The target is a bacterial PIN domain-containing protein: MEFLVDSSVWVALFLDFDTQHEKAARAISHINGPIFTPYCVIVEVATVLAYKHSKAQADAFLGYLSENRDIALIENVIEEEIMFYRSITKNVSFTDSSLIFLAKKLDARLITFDLELARIAKSM

The starting nanobody, numbered sequentially like the target: EVQLVESGGGQVETGGSLRLSCQASGSVTRFYNSAWFRQRPGKEREFVATILGGGDFTTYGSSVKGRFTISRDNAKSTVYLQMNSLKPEDTAVYYCYANIDGSQSWGQGTQVTVSS

The two are predicted to dock like this:
């Protein structure tokens, strides 16, 4: 089984004062296969960690991604992602839309705290 | 078939220390994410600590941070939990969890009792 992890789950995992930290740690610890990690997730998480914590914490996240054999770094498919986003009438972020698209394209399970996002990914 | 076997539990006084071990038995080719959970009396099982990837990333539940340390010896297929400055509220059954060879595995649990 392959997985795709939402940016908010990564952020919560790397911020130990986050109210969702223990939930994120539990979710990630139960993953038993490759995690596809697109560039849009990397940018969002590293940026948020740098602002909410420190550059050092963003470095820790980036180091974890580059050194962990469970992580499969992947490219975004920009034109397809744009077309998909423009086809959705729901008010979602572009990053969330890209994750839904990539999860379907790669037949990967989307890991997210957002129940609505998870429902959309499953139904499509 | 791989089994996880916890050891190192027991009774200790407040302020004391214990080291829990969790060893994978059988033939193990991949040892993924590992964690410790605990179930306190009358409570649901809760997250304690996890060690991810090759062992470079660890994190903890808020109630144990600074007191507990998770570690792993990949050569021995063993995960450890060093528990320092123990409190009565740490009394629980502690469960080892690991992803081994693509499968989720749970240990049977080991009792830790911290007396006043």
């Amino acid at each position: 089984m392959e997985f795709l992890v939402d940016s908010s789950v990564w952020v919560a995992l790397f911020l130990d004062f986050d109210t969702q930290h223990e939930k994120a740690a539990r979710a990630i610890s139960h993953i038993n296969g490759p995690i596809f990690t697109p560039y849009c997730v990397i940018v969002e998480v590293a940026t948020v960690l740098a602002y909410k914590h420190s550059k050092a914490q963003a470095d820790a996240f980036l180091g974890y991604l580059s050194e962990n054999r469970d992580i499969a770094l992947i490219e975004n498919v920009i034109e397809e992602e744009i077309m998909f986003y423009r086809s959705i009438t729901k008010n979602v972020s572009f990053t969330d839309s890209s994750l839904i698209f990539l999860a379907k394209k790669l037949d990967a399970r989307l890991i997210t705290f957002d129940l609505e996002l998870a429902r959309i990914a499953k139904s499509m | 078939e791989v089994q996880l076997v916890e050891s190192g539990g027991g009774q200790v006084e407040t302020g004391g220390s214990l080291r829990l071990s969790c060893q994978a038995s059988g033939s193990v080719t991949r040892f993924y994410n590992s964690a410790w959970f605990r179930q306190r009396p009358g409570k649901e099982r809760e997250f304690v600590a996890t060690i991810l990837g090759g062992g470079d990333f660890t994190t903890y539940g808020s109630s144990v941070k600074g007191r507990f340390t998770i570690s792993r010896d990949n050569a021995k297929s063993t995960v450890y939990l060093q528990m320092n400055s123990l409190k009565p509220e740490d009394t629980a059954v502690y469960y080892c969890y690991a992803n081994i060879d693509g499968s989720q595995s749970w240990g049977q649990g080991t009792q830790v009792t911290v007396s006043s």

Nothing here was measured in a lab: every structure and every outcome is a computed prediction.

Round 1 makes F57→L in CDR2, where the phenylalanine rests against the target's L13, F14 and Y64. Predicted affinity turns out much lower than for the starting design, which remains the incumbent. The variant has no reliable placement on the target, so its contacts cannot be read. Leucine may be a poor substitute for a flat ring on this largely aromatic patch.

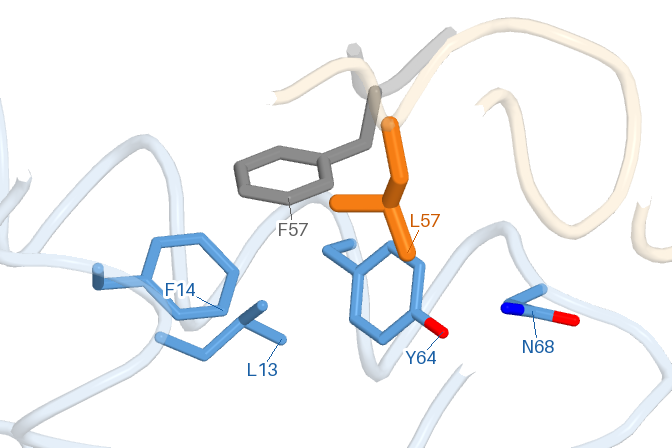
F57→L near target L13, F14 and Y64, with the variant overlaid on the earlier design's pose, the old side chain gray, the new one orange and target residues blue. In every panel, a dashed line is a polar contact in that particular model; the text goes by what most predictions agree on, which may be fewer bonds.

Round 2 tries N33→S in CDR1. The asparagine hydrogen-bonds to the backbone of target I28 and I31 and lies against S29. Taken on its own, the mutation is predicted to disfavor binding, and it is dropped. Serine bonds to the backbone of target S29 instead, while binder R30 gains a salt bridge to target D70 and binder Y32 meets target N32 and G33. These additions apparently cannot replace the bonds made by the longer amide.

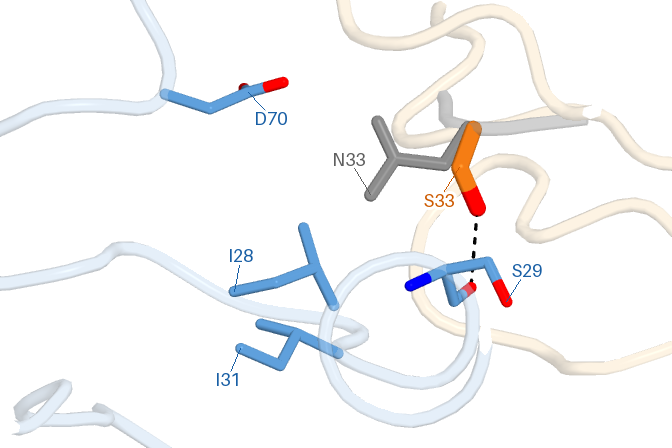
N33→S with target I28, S29, I31 and D70.

Round 3 makes N99→A in CDR3, where the asparagine bonds to the backbone of target S29 and I31 and touches N32. Set against the incumbent, the variant is predicted to bind tighter, and it takes over. Alanine keeps only the contact with target N32. The new contacts of binder R30 and Y32 seen in round 2 appear again, so they cannot alone explain the gain. Perhaps the asparagine crowded a stretch of target backbone that binder N33 already serves.

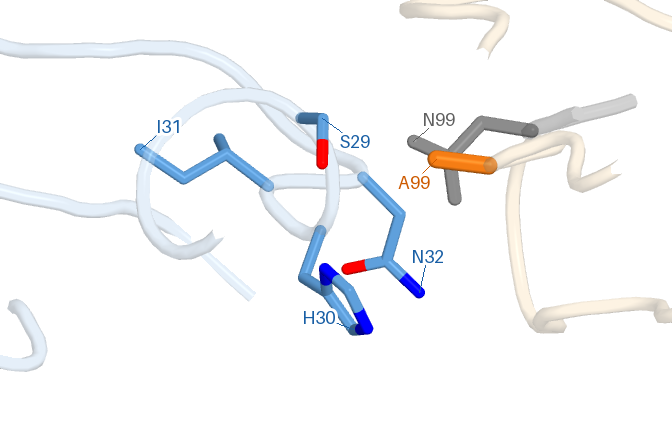
N99→A with target S29, H30, I31 and N32.

Round 4 tests N33→D, replacing the amide that bonds to the backbone of target I28 and I31. Compared with the incumbent, now carrying A99, this binder shows a large loss of predicted affinity and is set aside. No dependable complex emerges. Aspartate has nearly the shape of asparagine but cannot donate a side-chain hydrogen bond, and it probably brings a negative charge up against backbone carbonyls.

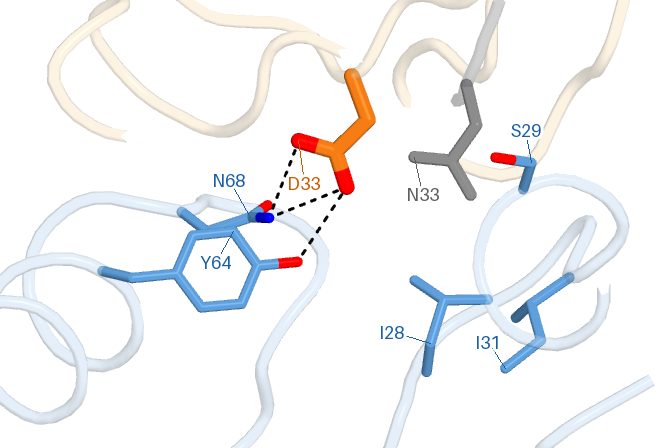
N33→D with target I28, S29, I31, Y64 and N68.

Round 5 makes T59→Y in CDR2, where threonine touches and hydrogen-bonds to target H21. Computed affinity comes out far lower, and the incumbent stays. Tyrosine spreads over target L13, H21 and A25 without keeping the hydrogen bond. Binder F57 loses target L13, and the backbone of binder Y60 loses its bond to H21, although binder F31 gains a backbone bond to target R69. The ring seems to win its extra surface by displacing its neighbors.

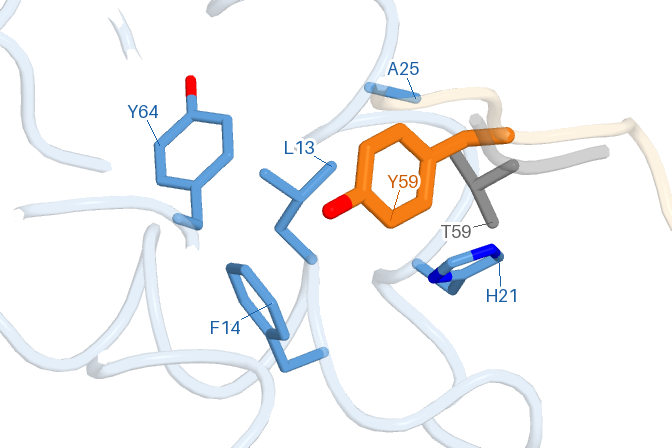
T59→Y with target L13, F14, H21, A25 and Y64.

Round 6 tries N33→L, again at the residue that bonds to the backbone of target I28 and I31. By itself, this mutation strongly disfavors modelled binding and is discarded. Leucine touches target I28 and S29 but has no polar group to offer them. Elsewhere, binder Y32 reaches target P34, binder Y97 shifts from target H30 to S29, and binder F37 leaves target R26. With serine and aspartate, this suggests that position 33 needs both the reach and the hydrogen-bond donor of asparagine.

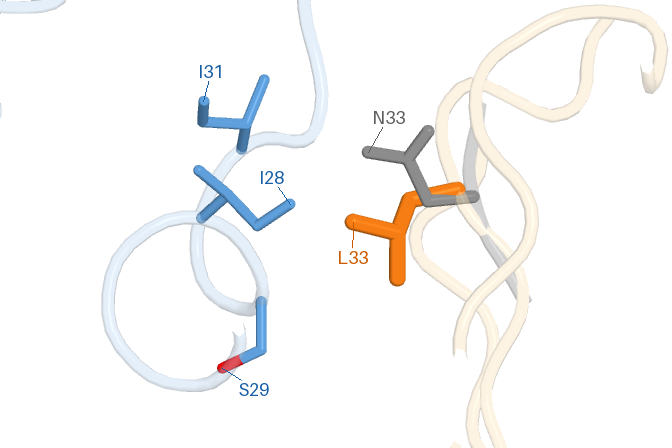
N33→L with target I28, S29 and I31.

Round 7 makes Y32→H in CDR1, where tyrosine lies across the target's loop residues N32, G33 and D70. Variant and incumbent are predicted to bind about equally, so tyrosine is retained. Histidine gives up target N32 and G33 but adds a hydrogen bond to D70, and binder L52 picks up target S29. The gains and losses plausibly cancel.

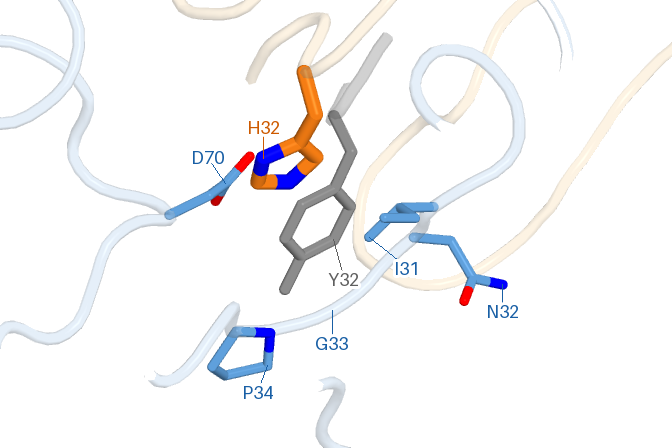
Y32→H with target I31, N32, G33, P34 and D70.

Round 8 tests G53→K in CDR2, at a glycine that only grazes target D70. Relative to the incumbent, the binder suffers a steep fall in predicted affinity, and the mutation is rejected. Its position on the target is too uncertain to give contacts. A lysine near an aspartate might promise a salt bridge, but this loop may need the small size or backbone freedom of glycine.

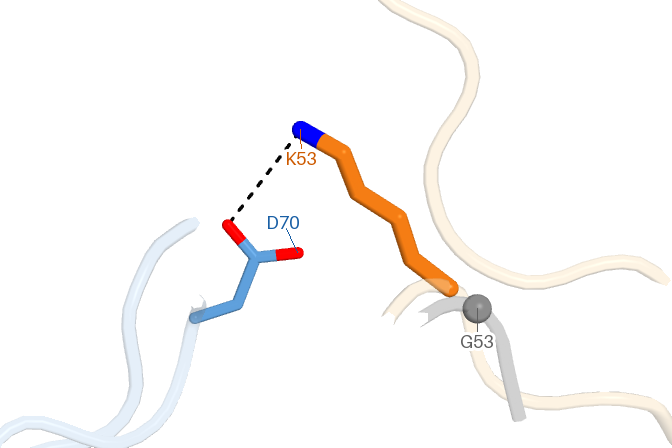
G53→K with target D70.

Round 9 repeats F57→L, this time with A99 present and the phenylalanine still against target L13, F14 and Y64. Predicted affinity turns out lower, and F57 stays. Leucine reaches the same target residues, but the backbone bond from binder Y60 to target H21 disappears. Touching the same partners need not mean fitting them equally well, and the smaller side chain probably covers the patch less fully.

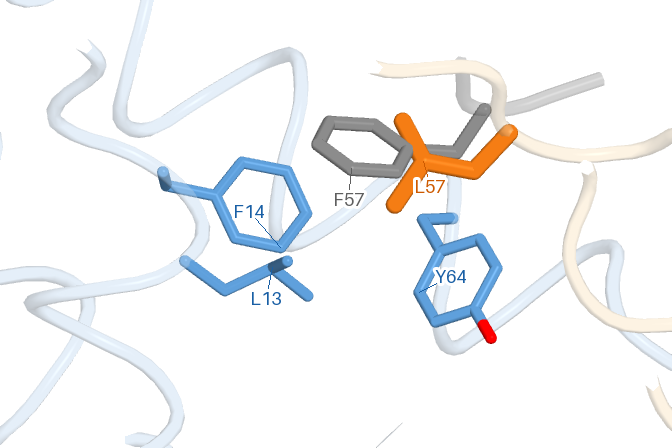
F57→L with target L13, F14 and Y64.

Round 10 makes D101→N at a CDR3 residue with no lasting contact to the target. In isolation, the mutation appears neutral for predicted binding and is not kept. Asparagine finds no steady partner either, so the charge here seems to matter little. The bond from binder Y60 to target H21 is lost again, which suggests that its loss alone does not explain round 9.

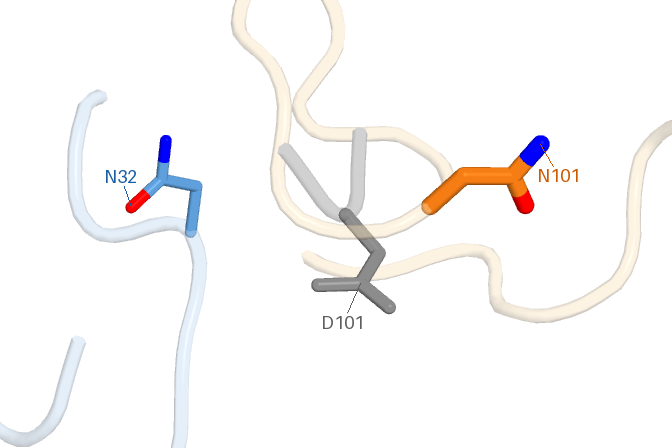
D101→N with target N32.

Round 11 combines R30→K + Y97→I. R30, in CDR1, forms a salt bridge with target D70 while lying against the like-charged R69, and Y97, in CDR3, leans on target H30. The variant is expected to bind more weakly than the incumbent, and neither mutation is kept. Lysine holds the salt bridge and leaves target R69, while isoleucine still meets target H30. Losing the arginine's contact or the tyrosine's ring could be responsible, but the pair does not separate them.

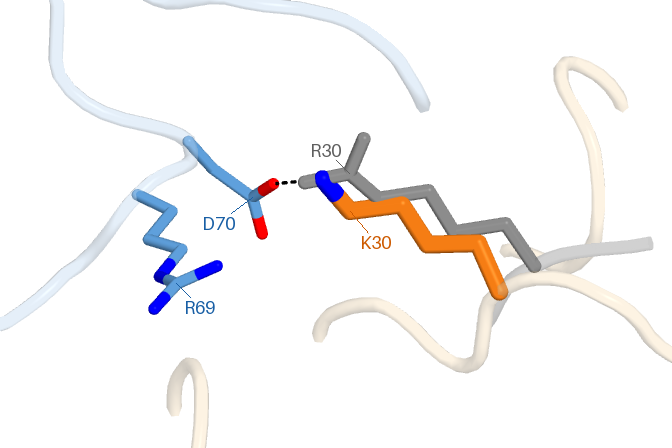
R30→K with target R69 and D70.

Round 12 tries Y32→Q, replacing the ring that covers target N32, G33 and D70. This binder shows a gain in predicted affinity and becomes the incumbent, with Q32 alongside A99. Of those partners glutamine keeps only D70, and framework W106 of the binder now reaches target H30. The contacts do not clearly explain the gain. A flexible amide may suit these polar loops better than the rigid ring of either tyrosine or histidine.

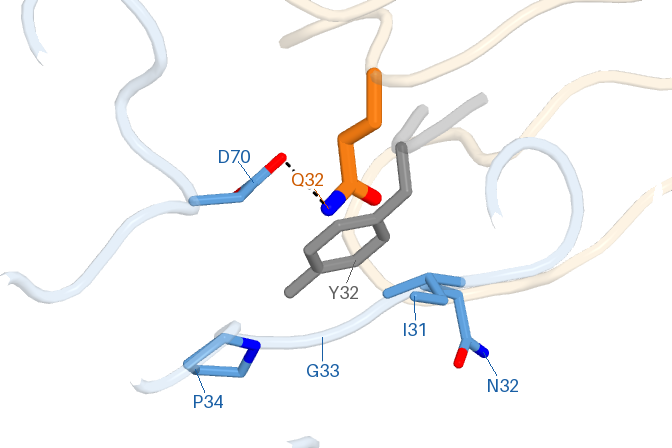
Y32→Q with target I31, N32, G33, P34 and D70.

Round 13 makes G53→I, where the glycine now just brushes target N68. Modelled affinity ends up far lower, leaving the incumbent in place. Isoleucine presses against target N68 and D70, and binder Q32 loses its contact with D70. A branched hydrophobic group is a poor match for these polar residues and, as with lysine, the added bulk may disturb the CDR2 loop.

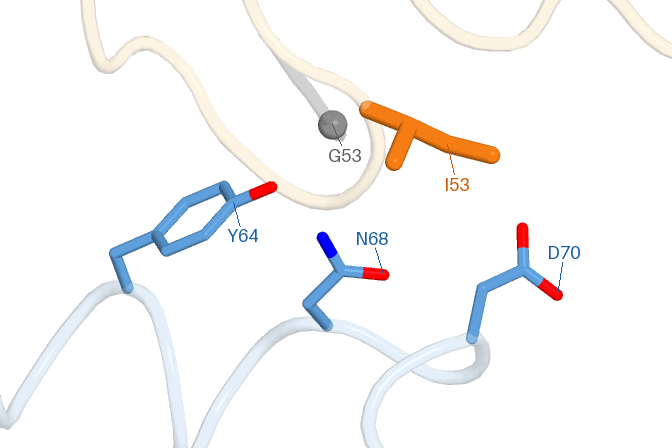
G53→I with target Y64, N68 and D70.

Round 14 pairs T50→Q + Q104→T. T50, in CDR2, has only glancing contact with target A25 and S29, while Q104, in CDR3, bonds to the backbone of target H30 and touches N32. Together they strongly disfavor predicted binding, and both are dropped. Q50 sits against A25 and S29 and bonds to the A25 backbone, while T104 keeps only N32. Binder T59 gains target L13 but loses its bond to H21, binder N33 leaves target S29, and binder F47 leaves target E22. Crowding against the helix or the shortened reach at 104 could each contribute.

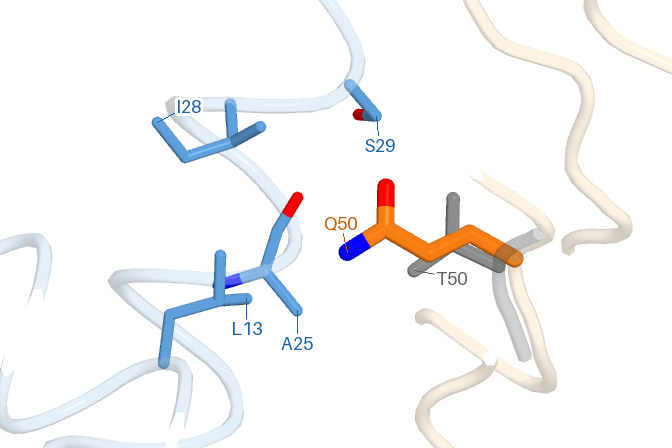
T50→Q with target L13, A25, I28 and S29.

Round 15 combines G53→L + G102→S. G53 lightly touches target N68, and G102, in CDR3, makes a backbone hydrogen bond to target N32. The variant is computed to bind far more weakly, and the incumbent stands. L53 reaches target W10, I28 and Y64 and makes a backbone bond to N68, but binder L52 loses Y64. Binder T59 gains target A25, and S102 merely skims target N32. Neither mutation is isolated, though the result fits the earlier signs that position 53 tolerates bulk poorly.

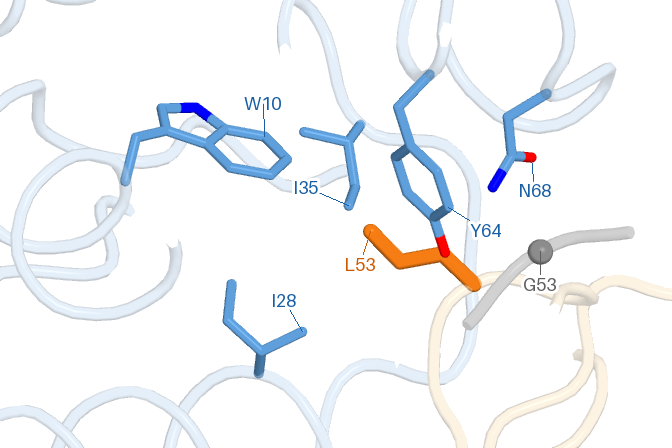
G53→L with target W10, I28, I35, Y64 and N68.

Round 16 makes G54→Q + D56→G, both in CDR2. G54 has no regular partner on the target, and D56 sits close to the like-charged target E67. Against the incumbent, this binder gains predicted affinity, and both mutations are carried forward with Q32 and A99. Q54 lies against target R69, while G56 makes no persistent contact. Relief of charge repulsion, the new contact or a change in loop flexibility could account for the gain, and neither mutation can be credited alone.

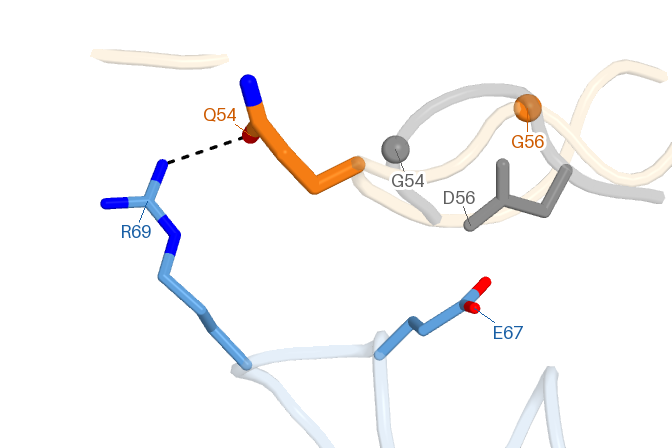
G54→Q + D56→G with target E67 and R69.

Round 17 tests T59→M, removing the hydroxyl that bonds to target H21. Predicted affinity proves much lower, so threonine stays. Methionine leaves H21 for target L13, which binder F57 then loses. Tyrosine also broke the H21 bond and took L13 from F57, so position 59 appears to need a small polar side chain that stays clear of the phenylalanine's patch.

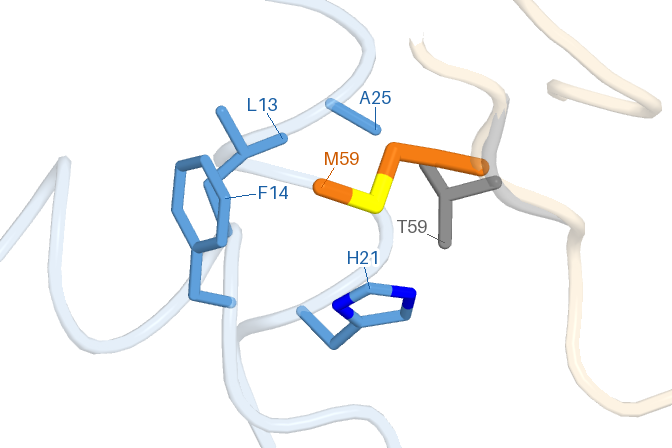
T59→M with target L13, F14, H21 and A25.

Round 18 pairs F57→W + Y97→L. F57 covers target L13, F14 and Y64, and Y97 now both touches target H30 and bonds to its backbone. Taken together, the mutations heavily disfavor modelled binding and are not kept. Tryptophan meets the same partners, while leucine touches target S29 and H30 without the hydrogen bond. Binder T50 gains a bond to target S29 and binder Q104 gains contact with target H30, but binder Q32 loses target N32 and D70, and binder L52 loses S29. An oversized ring at 57, the missing tyrosine at 97, or both may shift the fit.

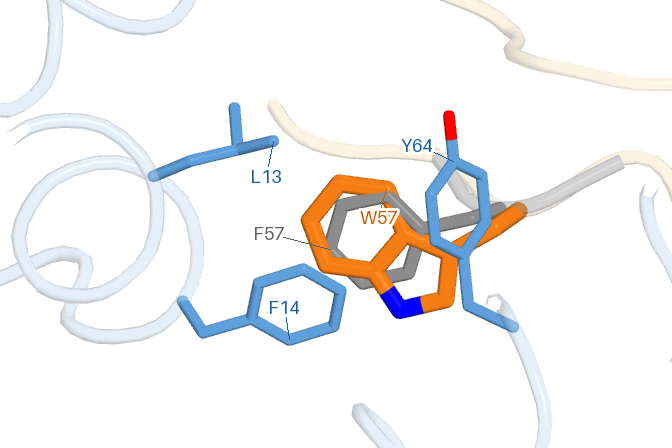
F57→W with target L13, F14 and Y64.

The best design overall is the round 16 incumbent, carrying Y32→Q + G54→Q + D56→G + N99→A. It has a confidently modelled interface and is predicted to bind far better than the start.

Its sequence is: EVQLVESGGGQVETGGSLRLSCQASGSVTRFQNSAWFRQRPGKEREFVATILGQGGFTTYGSSVKGRFTISRDNAKSTVYLQMNSLKPEDTAVYYCYAAIDGSQSWGQGTQVTVSS

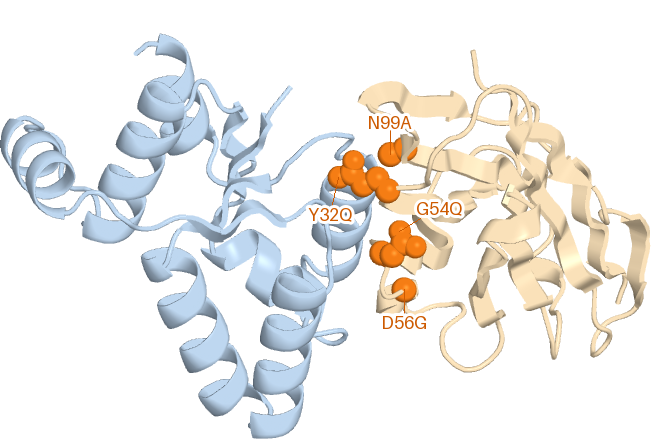
The whole final complex, with the target pale blue, the binder pale orange and the side chains that differ from the start as orange spheres.

For this target, the predictions favor a hydrophobic anchor surrounded by well-placed polar groups. Binder F57 and L52 cover the helical surface formed by target L13, F14, I28 and Y64, with phenylalanine preferred over leucine at 57. Binder N33 supplies an amide to the backbone of target I28 and I31, and T59 a small hydroxyl side chain to target H21. Binder Y97 and Q104 bond to the backbone of target H30, and G102 to target N32. These are reasonable to keep, though they were only changed alongside other mutations. The framework contributes too, untested by mutation: F37, F47 and W106 lie along target E22, A25, R26 and H30, while Y60, S62 and K65 make polar contacts with target H21, E22 and D16, respectively.

Beside the target's loops, the predictions favor alanine at binder 99 and glutamine at 32, which in the final complex bonds to the backbone of target G33, with binder R30 pairing with target D70. They also favor Q54 with G56, a combination that meets target R69 and removes an acid near E67. They weigh against replacing G53 with a large residue, putting bulk at 59, or making position 33 shorter, acidic or hydrophobic. Added contacts are a poor guide here, since several variants that gain them also displace a neighbor and lose predicted affinity.